The target is the substrate-binding protein of a molybdate ABC transporter from Pseudomonadota: MRPWLALCLTLLALPLRAETVTVAAAANLKFALEQIATDFEHSSGHKLRLSFGSSGNFATQLSHGAPFELFLSADEAYVLRLRQQGITDNDGVVYAYGRLALVAAKDSPLQLDDNLDGLKQLLTSGQLQRFAIANPELAPYGERARTLLEQKGLWQALQPKLVLGENVSQAAQFALGGSAQGGIVALSLSQAPAFKQRARVLALPLSSHAPLAQRMVLLPGAGRGAQAFYAYLQSEPARSTFADFGFALPEQP

The starting design is a 63-residue minibinder: GKWKVFKKVIEEVLNMTLEEIKEKYSKDYYVETSELPYKGKDQLFVFIINKKTMKPYIFYREI

Here is the predicted structure of the unmutated complex.
Amino acid sequence: MRPWLALCLTLLALPLRAETVTVAAAANLKFALEQIATDFEHSSGHKLRLSFGSSGNFATQLSHGAPFELFLSADEAYVLRLRQQGITDNDGVVYAYGRLALVAAKDSPLQLDDNLDGLKQLLTSGQLQRFAIANPELAPYGERARTLLEQKGLWQALQPKLVLGENVSQAAQFALGGSAQGGIVALSLSQAPAFKQRARVLALPLSSHAPLAQRMVLLPGAGRGAQAFYAYLQSEPARSTFADFGFALPEQP
Amino acid sequence: GKWKVFKKVIEEVLNMTLEEIKEKYSKDYYVETSELPYKGKDQLFVFIINKKTMKPYIFYREI
Repeated sequence: MRPWLALCLTLLALPLRAETVTVAAAANLKFALEQIATDFEHSSGHKLRLSFGSSGNFATQLSHGAPFELFLSADEAYVLRLRQQGITDNDGVVYAYGRLALVAAKDSPLQLDDNLDGLKQLLTSGQLQRFAIANPELAPYGERARTLLEQKGLWQALQPKLVLGENVSQAAQFALGGSAQGGIVALSLSQAPAFKQRARVLALPLSSHAPLAQRMVLLPGAGRGAQAFYAYLQSEPARSTFADFGFALPEQP
Repeated sequence: GKWKVFKKVIEEVLNMTLEEIKEKYSKDYYVETSELPYKGKDQLFVFIINKKTMKPYIFYREI
């Protein structure tokens, strides 16, 4: 009895090996994912190395063998395209649905409204100097912003005034910059306390454009730490954090 | 440390600092960096991606 109990206790005490997990993450995730990552590192003992950027640039990097273990895309199309190319061996899962926000510095003359009437007023009065979006060719939030501006009849007239961020995080910085009157960016970035201190924020209606289905996938050869983080991102604590930053959540299986 | 080629190289960048690369290439290329473990060491990866073709050049150095 005693030797058997000691053996059981020894097996239960086997150390877990900490790993460094490499993550390619859409820029709109910066604040939500940094909070989730801090909580995961504390509870798991693993370390996370997060790289933020546009999903289109990451898709290119991954298709050429960049050694990330986990990809969190802002648009599921990039994940499914990597699958079709044979870069991944699975479809991954949708982890969140993103939203657009109309934002402006606190002293900006831009009136924030769902129909973009304030933006139209500044444009037609000649008071608009710059307006920021993410690059529509690379960033899902930029593509959705372009589509909304097209639907409102503002795209062509606005083009000479656009400032394009390489990703939506850069677009958020440009939107509050000196000559800009505002921008359309990710709601999730605009929910950060430091951003709210500098800006007025309007969450645009969910009906403004096609859903931003954000999908993640493990790359072939992803280690145990990456697999653990992938599972953690679907946990109730992680889901609560995504919701706090303005993401809508997928239904649990 | 010295830059090493991961996938295709623009030879002149091997003798440049990261700041020089960003200054020279950012007009026509996306220049992205990531710190990634590779071959048992922490590496600074640099991705230079042609904006028109999306063709990448990838190189790295030990941190």

The binder lays its strands across the site. On the target, T22, P67 and F68 form a largely nonpolar patch, with R49 and S51 nearby. A helix presents N57, T60, Q61 and H64, and loops supply G65, A66, L138 and E166. All structures and binding outcomes here are predictions from modelled target–binder complexes, not measurements.

## Design 1: L36Y

Binder L36, on strand 2, rests against target T22, P67 and F68. What happens with L36Y? Predicted affinity falls sharply. The complex can no longer be modelled reliably, perhaps because tyrosine is too bulky for a spot that suits leucine.

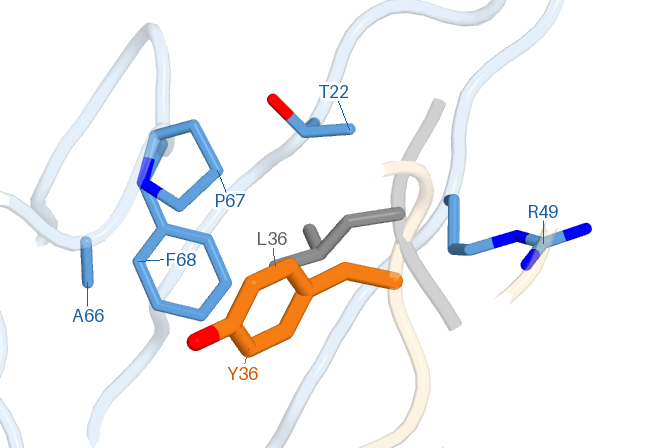
L36Y near target T22, P67 and F68, with the old side chain gray, the new one orange and target residues blue. Only one of the repeated predictions is pictured each time, with dashes for its possible hydrogen bonds; the text counts only contacts that most of the models share.

## Design 2: F6S and M54H

Binder F6, on strand 1, touches target G65, while M54, on strand 4, meets target L138. How do F6S and M54H fare together? The design is expected to be a much weaker binder, and its placement is uncertain. Both substitutions make a nonpolar contact residue more polar, so either could be responsible.

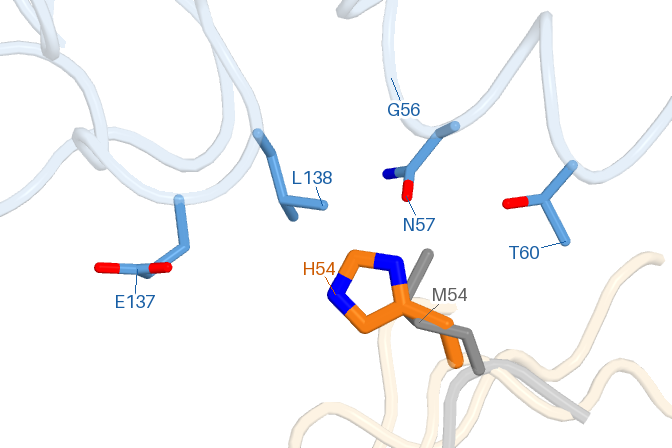
M54H beside target N57, T60 and L138.

## Design 3: Y30K and M54H

Binder Y30, on strand 2, lies against target N57, L138 and E166 and hydrogen-bonds to N135. What if Y30K accompanies M54H, the substitution beside target L138? This is a far poorer predicted binder, with no dependable arrangement to inspect. Losing nonpolar cover over L138 is a possible cause, but the two effects cannot be separated.

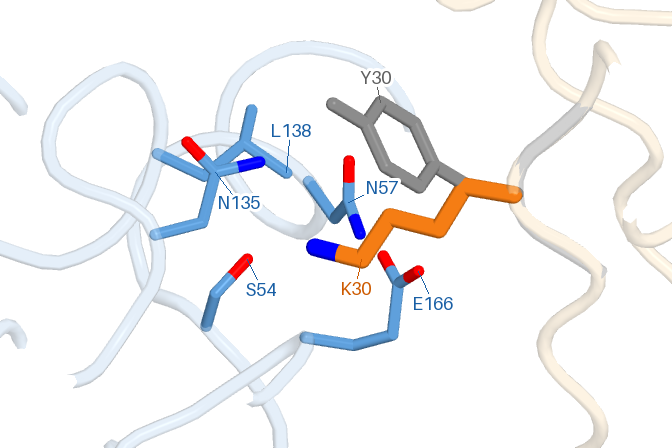
Y30K laid onto the earlier design's pose, with target N57, N135, L138 and E166.

## Design 4: L36Y and I49V

Binder I49, on strand 3, contacts target N57 and T60. What comes of pairing I49V with L36Y at the nonpolar patch? Predicted affinity drops steeply, and the binding mode is unresolved. L36Y does comparable harm alone, so this says little about valine at 49.

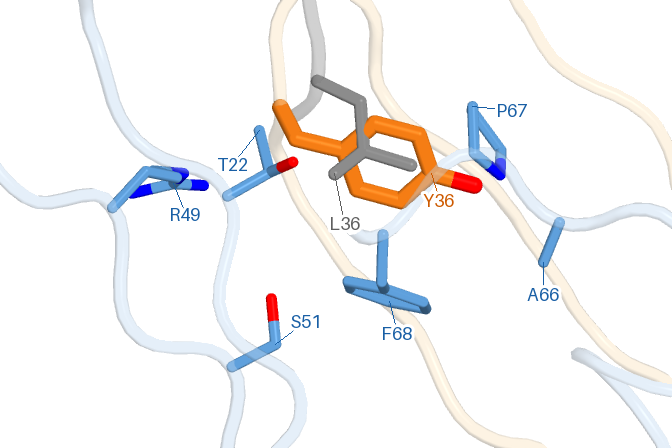
L36Y among target T22, S51, P67 and F68.

## Design 5: L36M

How does L36M, which keeps the side chain nonpolar, compare with leucine against target T22, P67 and F68? It gives a poorer predicted binder whose contacts cannot be assigned. Methionine costs less than tyrosine, but together they suggest that the patch prefers leucine's compact, branched shape.

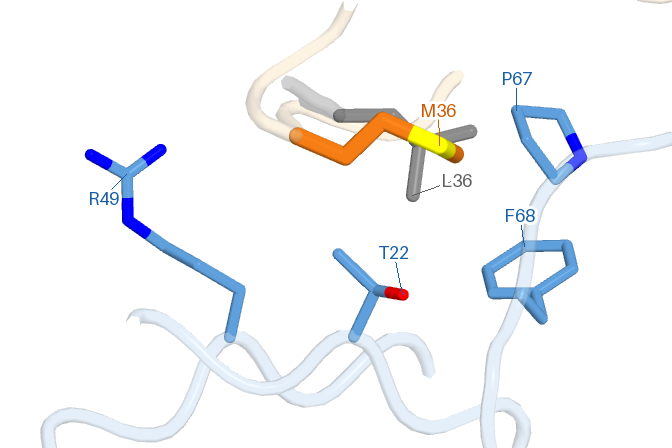
L36M with target T22, R49, P67 and F68.

## Design 6: D42E

Binder D42, on strand 3, forms a salt bridge with target R49. What does D42E, with the same charge and a longer reach, do? Predicted affinity falls, and the starting design remains the incumbent. No trustworthy structure shows why, though the extra methylene may put the carboxylate out of position.

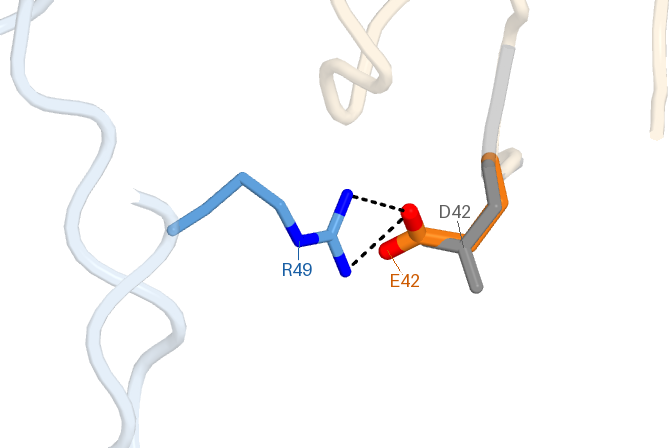
D42E and target R49.

## Design 7: K7H

Binder K7, on strand 1, only grazes target H64. What follows from K7H? The modelled interface improves greatly, and this design becomes the incumbent. H7 now sits against H64, probably because a compact ring offers the target's histidine a better surface than a flexible lysine does.

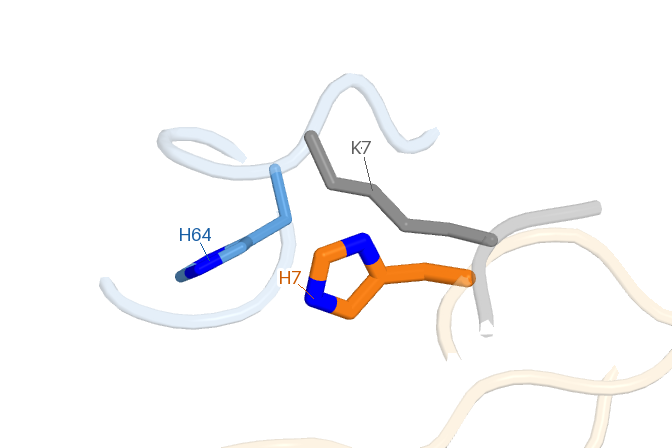
K7H next to target H64.

## Design 8: F6N

With H7 carried forward, what is the effect of F6N, which replaces the ring lying on target G65? The result is expected to be a much weaker binder than the incumbent. N6 merely brushes target H64 and G65. Binder P37, Y38 and I58 gain contacts with target T20, P67 and H64, respectively, without making up the loss. Glycine leaves its backbone exposed, and a flat ring likely covers it better than a small polar group.

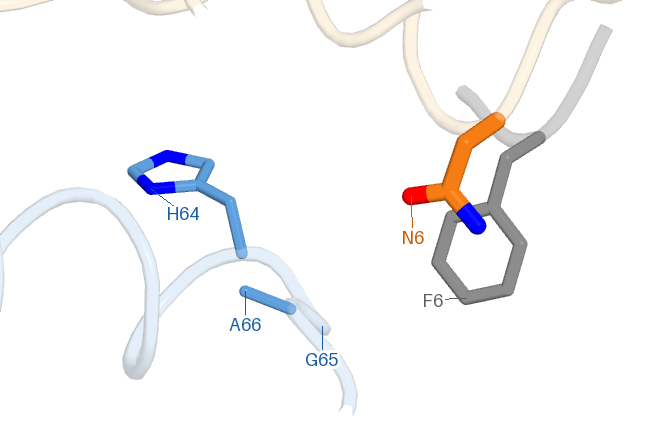
F6N alongside target H64, G65 and A66.

## Design 9: P56Q

Binder P56, on strand 4, nestles against target T60 and H64. How does the longer, polar side chain of P56Q perform? Predicted affinity falls a long way, and the binder has no clear position. Glutamine may be too long for this close approach to the helix.

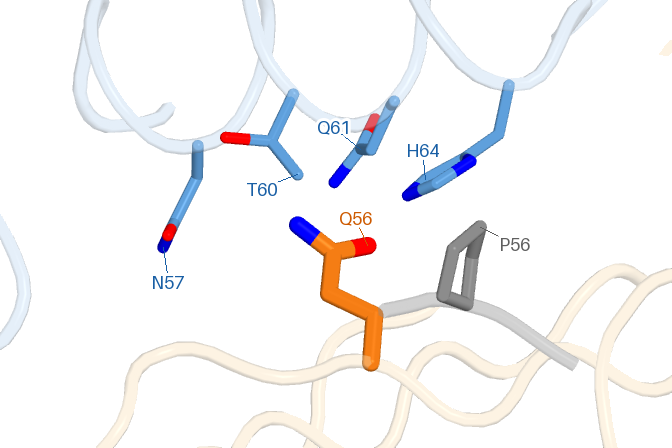
P56Q facing target N57, T60, Q61 and H64.

## Design 10: P56Y

What about P56Y, an aromatic ring where proline meets target T60 and H64? It too is a far poorer predicted binder, again without a reliable complex. Both replacements are larger than proline and release its backbone constraint, so size or local conformation could explain both results.

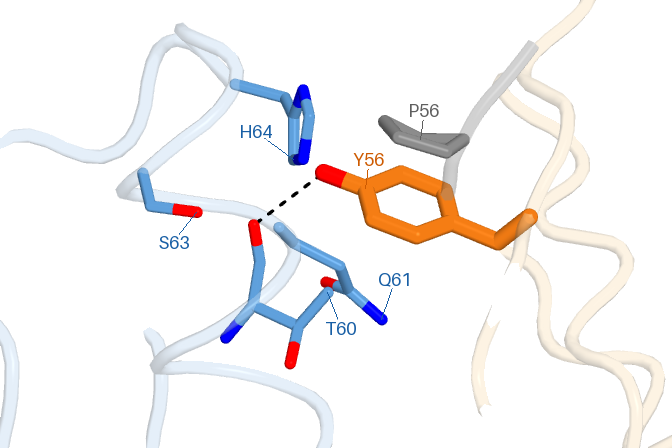
P56Y with target T60, Q61, S63 and H64.

## Design 11: F6N and Y30S

In the incumbent, F6 covers target G65 and Y30 leans on target N57. What happens when F6N and Y30S make both small and polar? The modelled interface deteriorates badly. S30 hydrogen-bonds to N57, and binder Y38 and K51 pick up target P67 and E166, respectively, but N6 hardly reaches target H64. F6N is very costly alone, which leaves serine's effect unclear.

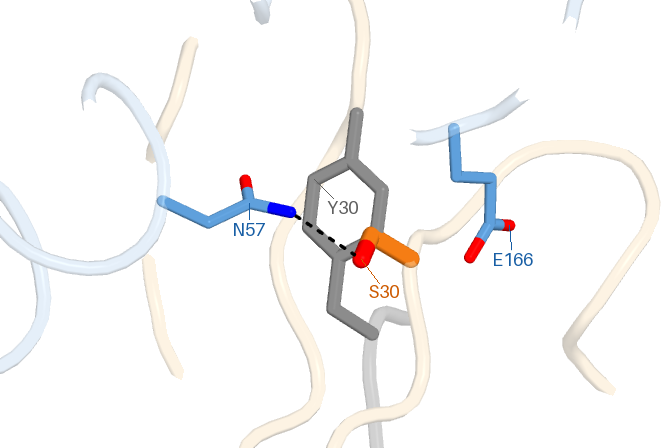
Y30S near target N57 and E166.

## Design 12: E32D

Binder E32, on strand 2, hydrogen-bonds to target N57. Does shortening it with E32D matter? Predicted affinity rises, giving a new incumbent with both H7 and D32. The aspartate keeps the bond to N57 and also bonds to target Q61, suggesting that the shorter side chain places its carboxylate better between these amides.

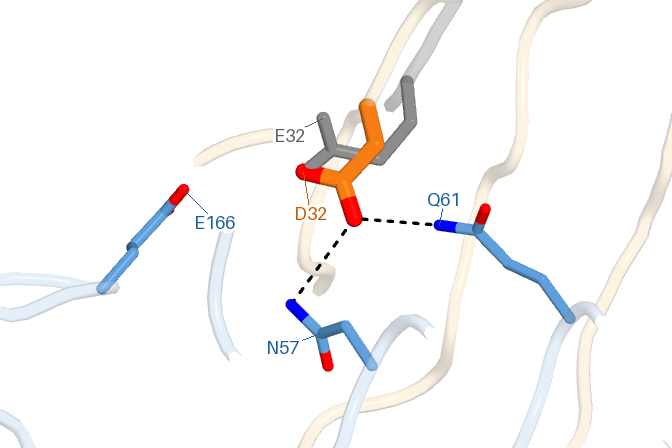
E32D beside target N57, Q61 and E166.

## Design 13: D32L and D42Y

Binder D32 bonds to target N57 and Q61, and D42 pairs with target R49. What if D32L and D42Y replace both acids? The design is expected to be a far weaker binder. It shifts on the target, with L32 against N57 and Y42 against T20 and R49. These contacts apparently cannot replace the hydrogen bonds and salt bridge, though each substitution's share is unknown.

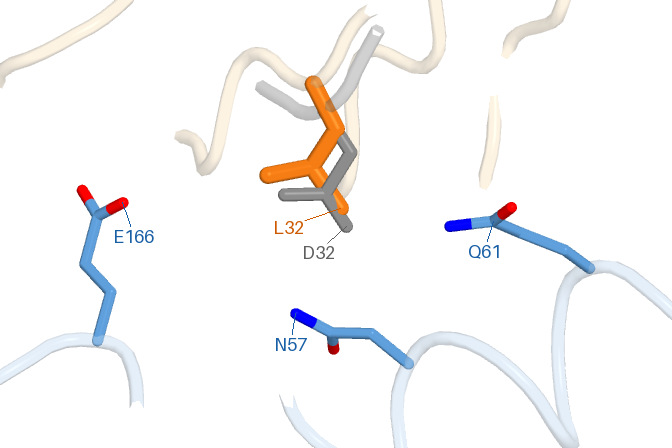
D32L with target N57, Q61 and E166.

## Design 14: S34P and D42L

Binder S34, on strand 2, hydrogen-bonds to target S51 and touches F68. How does S34P fare alongside D42L, which replaces the partner of target R49? The modelled interface deteriorates severely. P34 still meets F68 and L42 meets R49, but their polar bonds are gone. Binder E35 takes up a salt bridge with R49, while binder I49 loses target N57. Proline may distort the strand, the missing charge at 42 may matter, or both.

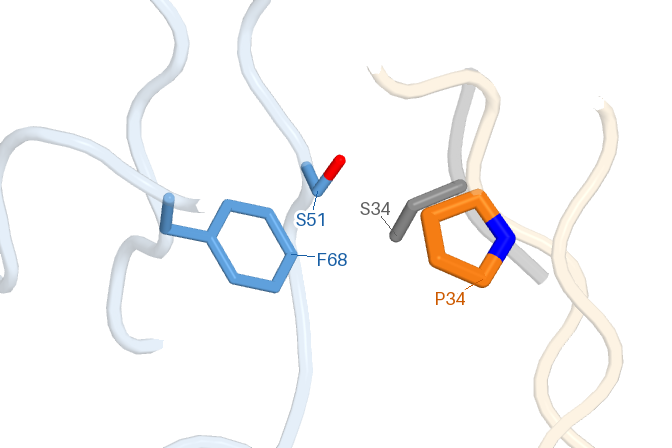
S34P by target S51 and F68.

## Design 15: Y30V and S34A

The incumbent's Y30 contacts target N57, L138 and E166, while its S34 engages target S51 and F68. Where do Y30V and S34A lead? They give a better predicted binder, which becomes the incumbent. V30 keeps N57 and E166 but not L138, and A34 keeps F68 without the bond to S51. Binder I49 gains target Q61, and binder K51 gains E166. Smaller side chains may let the sheet settle closer, although neither substitution can be credited alone.

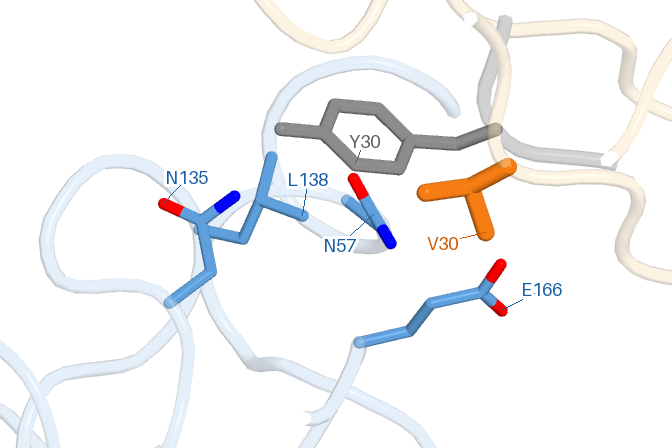
Y30V among target N57, N135, L138 and E166.

## What this target wants

The best design overall is design 15, which carries K7H, Y30V, E32D and S34A: GKWKVFHKVIEEVLNMTLEEIKEKYSKDYVVDTAELPYKGKDQLFVFIINKKTMKPYIFYREI

It is expected to be a much stronger binder than the starting design, and its interface is modelled with confidence.

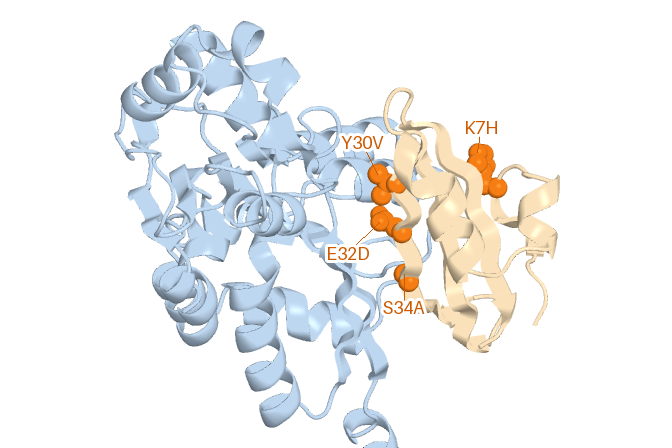
The whole final complex, with the target pale blue, the binder pale orange and side chains that differ from the start as orange spheres.

At the target's nonpolar patch, the predictions favor leucine at binder position 36 over methionine or tyrosine. Around target H64 and G65, they favor rings: phenylalanine at 6, histidine at 7 and proline at 56. Binder P37, F45, F47, I49 and M54 complete the nonpolar face, though none is varied alone.

For the polar contacts, the predictions favor short acids. Aspartate is preferred to glutamate both at 42, opposite target R49, and at 32, which in the final model hydrogen-bonds to target Q61. Binder E35 adds a backbone hydrogen bond to R49, and binder K51 a salt bridge to target E166. Small nonpolar residues, valine at 30 and alanine at 34, are favored as a pair.

The predictions argue against a small polar residue at 6, a bulky ring at 36 and larger side chains at 56. Histidine at 54, lysine at 30, proline at 34 and removal of the acids at 32 and 42 also call for caution, but that evidence comes only from combined substitutions.